The starting design is a nanobody that rests its CDR1 and CDR2 loops against an acidic helix on its target, a secreted protein, while its framework meets the target's N-terminus. All structures and changes in binding described here are computed predictions, not laboratory measurements.

The target, possibly one domain of the full protein: MPRNLCLIRPCLGLTTRIECEIRPLAGENGLWTLLCAAGMAGAQPTAIKAQGPFYGPFVAEGVLEAIADCLAQQGYVVADDPPIWQLHLQAELRRINGERTRNLGDFQFHPEP

The starting nanobody: QVQLVESGGALVQPGGSLRLSCAASGFTLSSYISRWYRQAPGKEREWVAGMFRKSGITSYEDSVKGRFTISRDDARNTVYLQMNSLKPEDTAVYYCNVGNEGEYWGQGTQVTVSS

Structure prediction before any mutation:
Amino acid sequence: MPRNLCLIRPCLGLTTRIECEIRPLAGENGLWTLLCAAGMAGAQPTAIKAQGPFYGPFVAEGVLEAIADCLAQQGYVVADDPPIWQLHLQAELRRINGERTRNLGDFQFHPEP
Amino acid sequence: QVQLVESGGALVQPGGSLRLSCAASGFTLSSYISRWYRQAPGKEREWVAGMFRKSGITSYEDSVKGRFTISRDDARNTVYLQMNSLKPEDTAVYYCNVGNEGEYWGQGTQVTVSS
């Protein structure tokens, strides 16, 4: 099962690109997320999405396999280049983890006046 | 009876190569997602590489990318891990894992990279 995957599709002189990563969520709670970035090759991503949380990495792997199969039917093929959007996916993971922590902290630091 | 048997672990010098094998019996490997994990002494088991069942698409942990290659021989019902440019930090027991829910584990094979 890939934990990171890059797919490309050339179309009419343009190349679209999708990069996916399966990552654990912070807190060692057994939860995992599937992060995907999409856009034009050679540019910054135009969309970043997260799916989950999933209970365990194996569920996330099955989801990624299904996505990869669907994209292959649309003409995507595996790219043999290194990922180019890892920092964008890392930033999205940080945002998700920070949001989860801030929401818990907001609840804890919400005293009555 | 379902079994996974790893082999090929050895003591090698840094920069060396090894090929690990995981022979499956009692089921067809290509019906399931295949994975390699490793566990260094005193550490938790970590994912190394994976392969989708039908497409054969592969993926690797960042520290082994470009050095390790997972492959599968359907005729021999065996999954492999080719390890090149081995480093001391690759020292671990390597485990083969198979299943769409990760349900089958081998017993492991020791790889030691040392001068």

Numbering is sequential along each chain and follows no antibody scheme. The binder's R35 and R53 form salt bridges with target E61 and E65, respectively, and its I33 and F52 lie against the same helix. Binder Y37 and W47 meet target R3. Each step makes replacements in the template, the best binder so far.

What does R53Y/T58Y/N100M/E101K do? Binder R53 pairs with target E65, N100 and E101 graze target F58, and binder T58 has no steady partner. The modelled interface deteriorates sharply, leaving no reliable pose. The lost salt bridge may matter, but any of the four replacements could contribute.

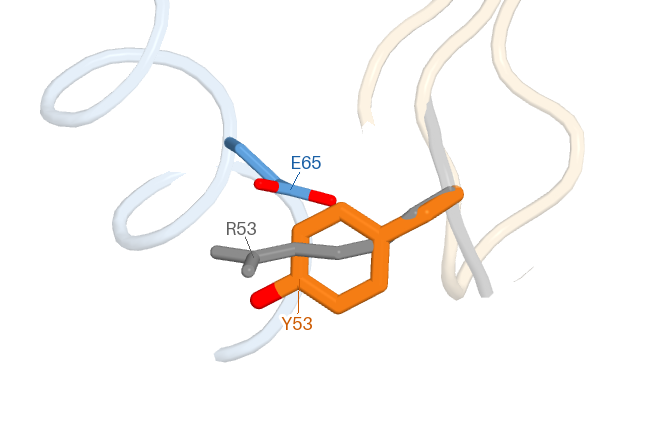
R53Y overlaid on the template's pose near target E65, with the old side chain gray, the new one orange and target residues blue. The close-ups each come from a single predicted structure, whose polar contacts are dashed; the description keeps to bonds found in a majority of the models.

How does S55R fare, at a serine with no lasting target contact? The modelled interface improves, and this becomes the template. The arginine forms a salt bridge with target D69 and leans on A72, while binder K54 also pairs with D69. A long, positive side chain apparently reaches an acid that was going unused.

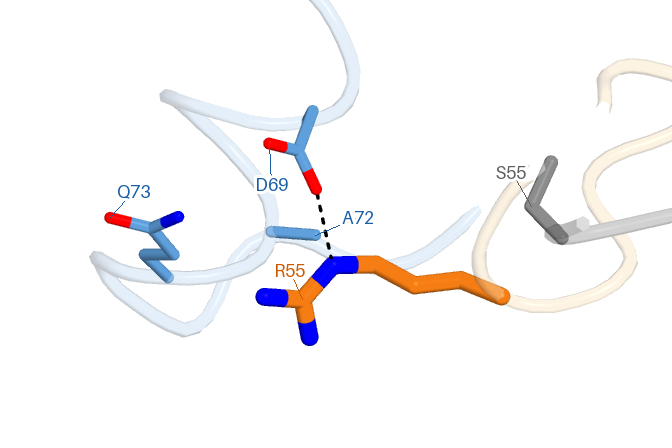
S55R beside target D69, A72 and Q73.

What about R35V/F52H/I57N/S59D? Binder R35 touches target F58 and E61, F52 covers target L64, E65 and A68, I57 meets target L5 and A68, and S59 hydrogen-bonds to the backbone of target N4. The combination is predicted to be very harmful. The nanobody cannot be placed with confidence, perhaps because a charge pair and nonpolar packing are lost together.

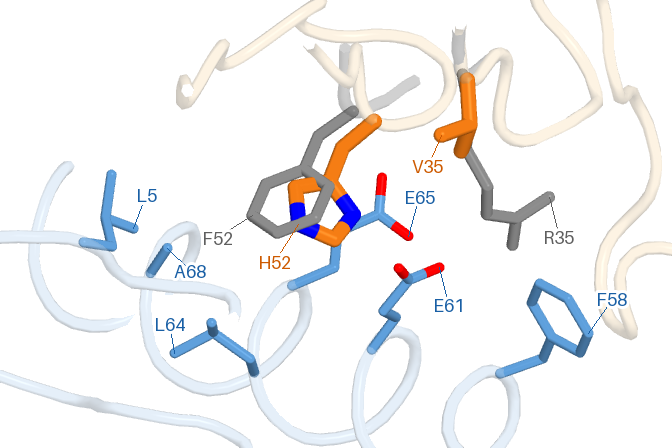
F52H and R35V overlaid on the template's pose, with target F58, E61, L64, E65 and A68.

Where does F52D/K54Y/I57L/G102L lead? Besides the packing residues F52 and I57, it changes K54, a partner of target D69, and G102, which brushes target F58. The modelled interface deteriorates badly and no convincing pose emerges. One plausible contributor is the aspartate placed beside the negative charge of target E65.

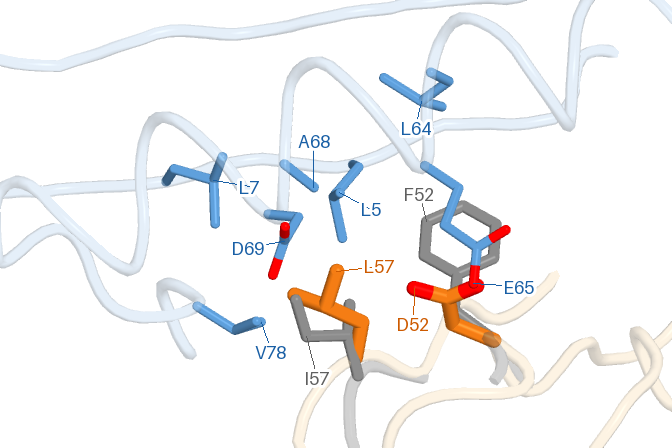
F52D and I57L overlaid on the template's pose, with target L5, L64, E65, A68 and V78.

What happens with F52L/R53I/R55F/I57F, which alters the same packing pair and the arginines bridging to target E65 and D69? The predicted harm is large, and the pose is uncertain. Nonpolar side chains probably make poor partners for those acids, although no replacement is isolated here.

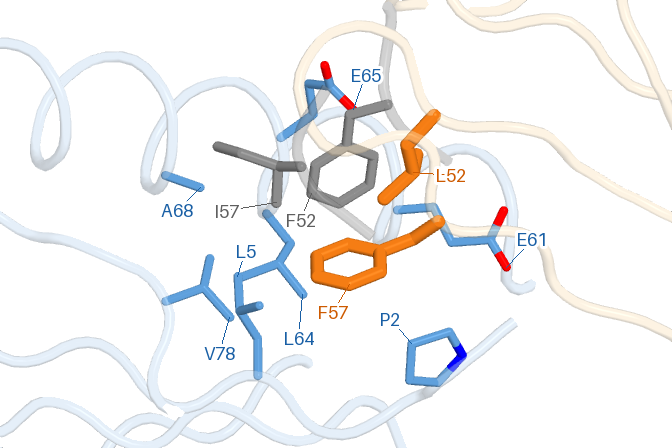
F52L and I57F among target P2, L5, L64, E65, A68 and V78.

What does R35N do alone, where the arginine lies against target F58 and pairs with E61? The modelled interface deteriorates steeply, with no dependable pose. Asparagine is short and neutral, so it likely supplies neither the reach nor the charge this site needs.

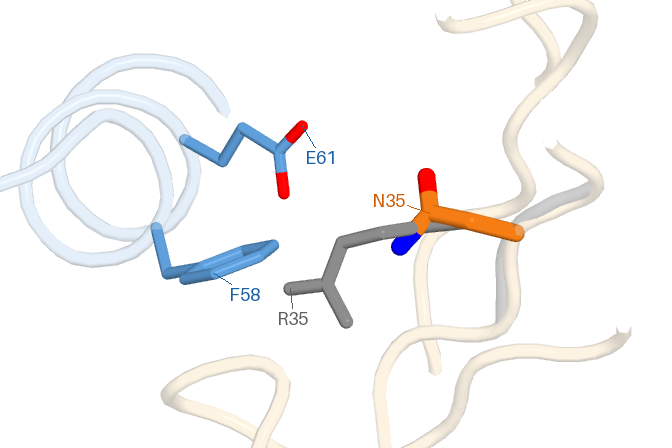
R35N overlaid on the template's pose, with target F58 and E61.

And R35N/N100W, which also replaces an asparagine at the edge of target F58? This too is predicted to be very harmful. The pose remains unresolved, suggesting that a large aromatic in CDR3 cannot make up for the missing arginine.

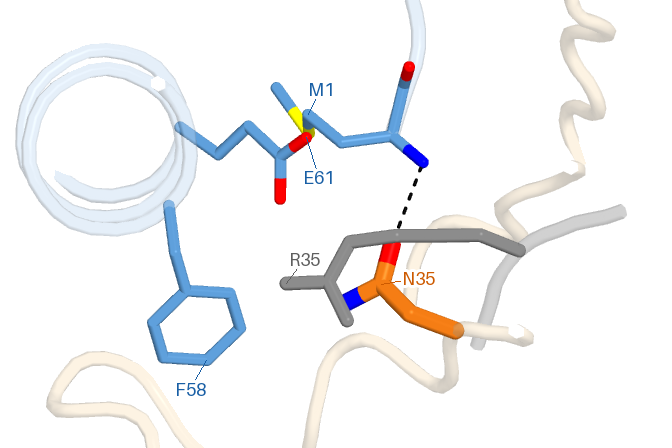
R35N near target M1, F58 and E61.

How does I33S/K54G/R55S/N100D compare? Binder I33 rests on target E61 and E65, K54 and R55 pair with target D69, and N100 skims target F58. The modelled interface deteriorates greatly. S33 hydrogen-bonds to target E65 and S55 to target D69, while G54 loses contact and D100 stays peripheral. Small polar groups seem a weak substitute for the salt bridges and packing they displace.

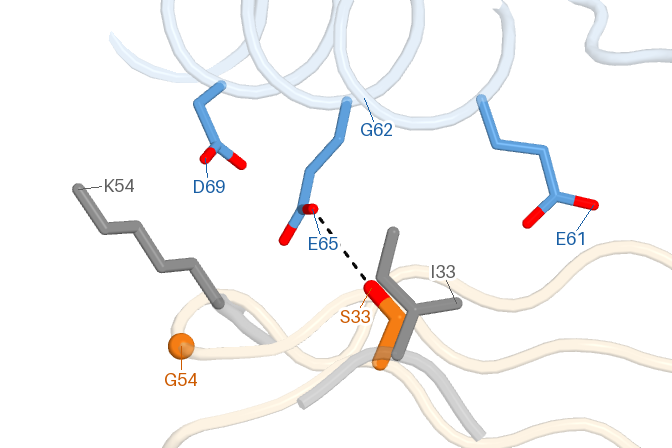
I33S and K54G with target E61, G62, E65 and D69.

What comes of F52M, replacing the ring that covers target L64, E65 and A68? It is predicted to be harmful. Methionine touches the same residues, so the contacts alone do not explain the loss. In this template, a rigid ring may fill the space better than a flexible chain.

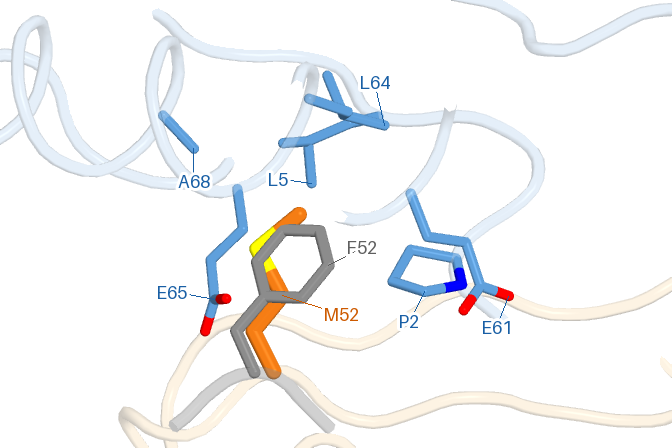
F52M among target P2, L5, E61, L64, E65 and A68.

What follows from R55L/G102R? Binder R55 engages target D69 and A72, while G102 only grazes target F58. A large deterioration of the modelled interface results. Leucine keeps the A72 contact without the salt bridge, and R102 finds no steady partner. Binder E103 gains contact with target F58, and I57 leaves target L5. The lost charge pair is a likely cause, though G102R may share the blame.

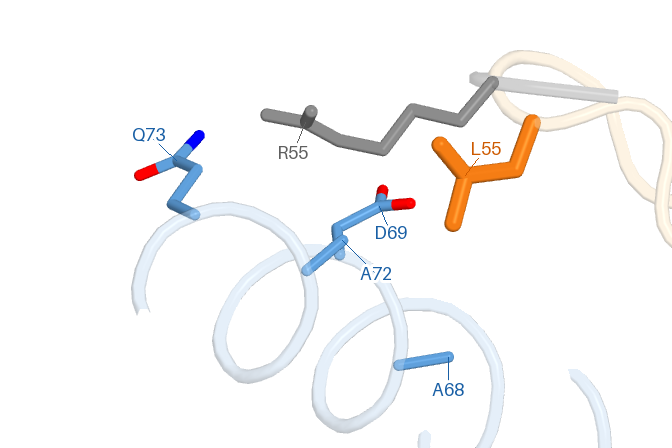
R55L beside target A68, D69, A72 and Q73.

How does R35F fare in place of the arginine that meets target F58 and E61? The replacement is predicted to be very harmful, and no trustworthy pose is found. With both asparagine and phenylalanine falling short, the position seems to need positive charge more than polarity or bulk alone.

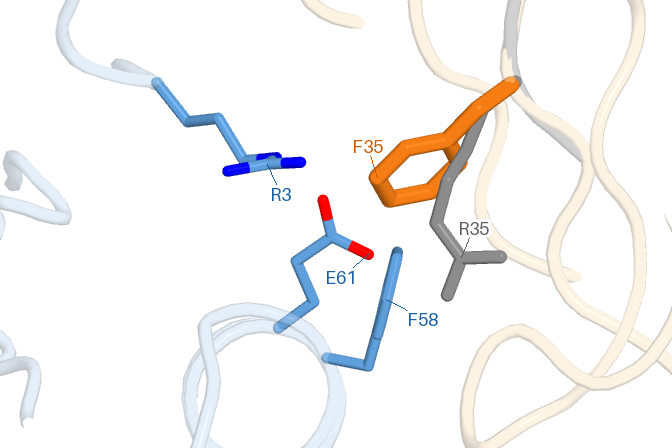
R35F overlaid on the template's pose, with target R3, F58 and E61.

What about I33P/R53K/R55V/E101D? Binder I33 touches target E61 and E65, the arginines pair with target E65 and D69, and E101 brushes target F58. The modelled interface deteriorates severely, without a settled pose. Proline may distort CDR1 and valine cannot form a salt bridge, but their effects are not separable here.

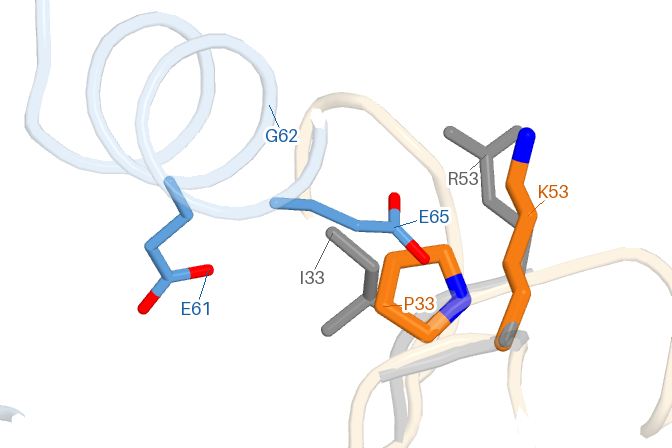
I33P and R53K overlaid on the template's pose, with target E61, G62 and E65.

What does I33R/N100D bring, changing the isoleucine on target E61 and E65 and the asparagine near target F58? The pair is predicted to be helpful and joins S55R in the template. R33 forms salt bridges with both glutamates and hydrogen-bonds to the backbone of target F58, which D100 hardly touches. Binder D62 takes over from S59 in bonding to target N4, and R35 now sits near the like charge of target R3. The contacts point to I33R as the main contributor, though it is not tested alone.

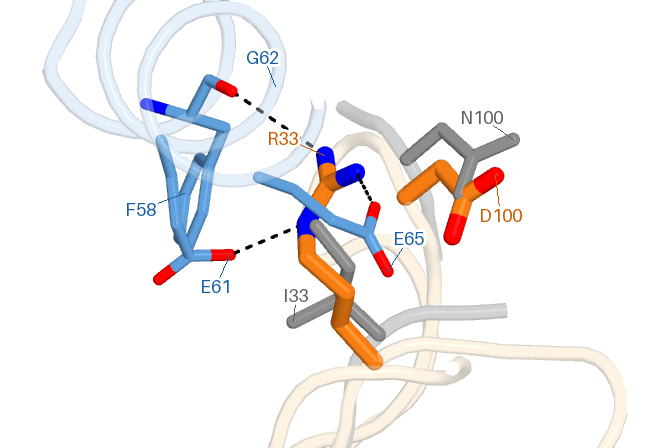
I33R and N100D with target F58, E61, G62 and E65.

What does S59D do, now that the serine only skims target N4 and L5? It is predicted to be harmless but no real gain, so the template stays. The aspartate hydrogen-bonds to the backbone of target R3 and N4, and binder S34, R35 and W47 engage target M1. These gains may be offset as binder K54 leaves target D69 and I57 leaves target L5.

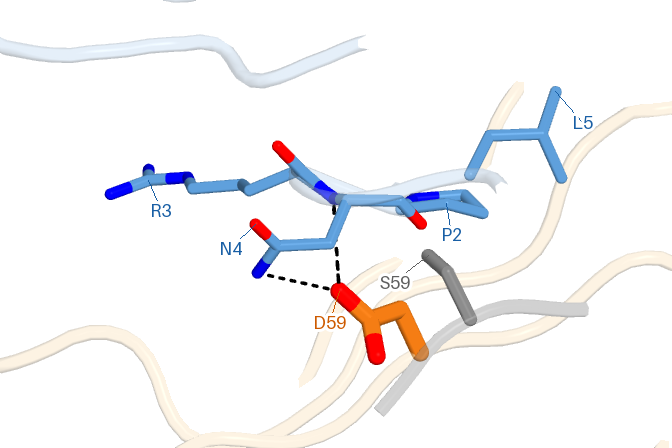
S59D beside target P2, R3, N4 and L5.

Where does R33P/F52R lead? Binder R33 bridges target E61 and E65, and F52 rests against target L64, E65 and A68. The modelled interface deteriorates drastically, leaving the pose in doubt. Proline cannot pair with the glutamates, and arginine may suit the partly nonpolar patch poorly, so either replacement could be responsible.

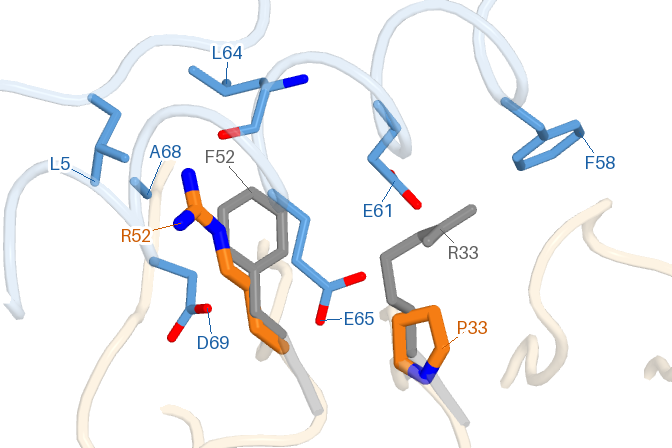
F52R and R33P overlaid on the template's pose, with target F58, E61, L64, E65 and A68.

How does F52M/R53K/S59D/E101D turn out? Binder F52 covers target L64, E65 and A68, R53 pairs with target E65, and S59 and E101 make only glancing contacts. The modelled interface improves, and all four enter the template.

The pose shifts, with M52 now against target M1, P2 and A68. K53 preserves the bridge to target E65, D59 hydrogen-bonds to target R3 and N4, and D101 stays marginal. Binder S34 and M51 form backbone hydrogen bonds with target M1, although the links from R33, K54 and I57 to target F58, D69 and L5, respectively, are lost. Since F52M alone is unfavorable in an earlier template and S59D alone is neutral, the benefit probably depends on context, perhaps a shared grip on the target's N-terminus.

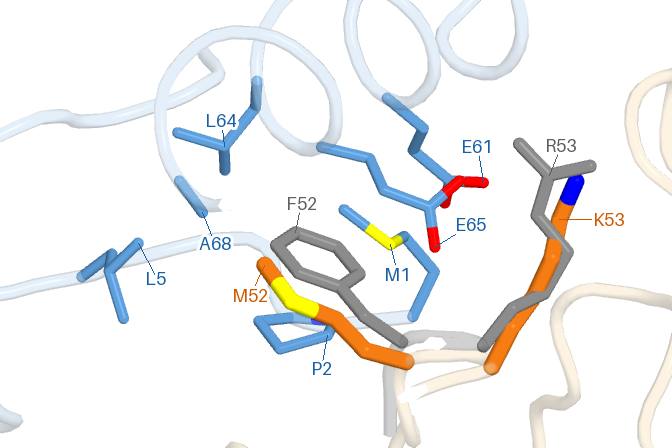
F52M and R53K with target M1, P2, L64, E65 and A68.

What happens with D59I, where the aspartate touches target P2 and hydrogen-bonds to R3 and N4? It is predicted to be very harmful. The nanobody adopts a different pose, with isoleucine against target M1, P2 and L5. Nonpolar contact apparently cannot stand in for those hydrogen bonds.

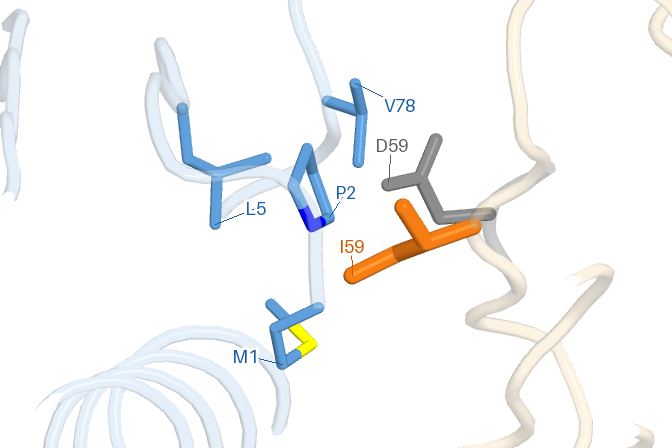
D59I with the template overlaid on the new pose, near target M1, P2, L5 and V78.

The best design overall carries I33R/F52M/R53K/S55R/S59D/N100D/E101D, and its confidently modelled interface is far better than the starting one.

Its sequence: QVQLVESGGALVQPGGSLRLSCAASGFTLSSYRSRWYRQAPGKEREWVAGMMKKRGITDYEDSVKGRFTISRDDARNTVYLQMNSLKPEDTAVYYCNVGDDGEYWGQGTQVTVSS

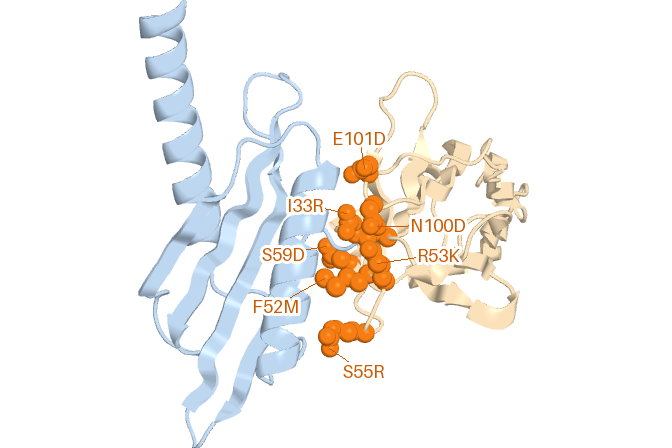
The final complex, with the target pale blue, the binder pale orange and side chains that differ from the start as orange spheres.

Against this target, the predictions favor long, positive side chains along the acidic helix: binder R33 and R35 for target E61, R33 and a lysine or arginine at 53 for target E65, and R55 for target D69. Binder position 52 favors a sizeable nonpolar residue, phenylalanine in the original pose or methionine in the shifted one. The target's N-terminus is held by binder D59, Y37 and W47 and the backbone of S34 and M51, while CDR3 makes little contact. The predictions argue against uncharged residues at 35 or 55 and a nonpolar one at 59 and, less certainly because these came only in combinations, against proline at 33 or a charge at 52.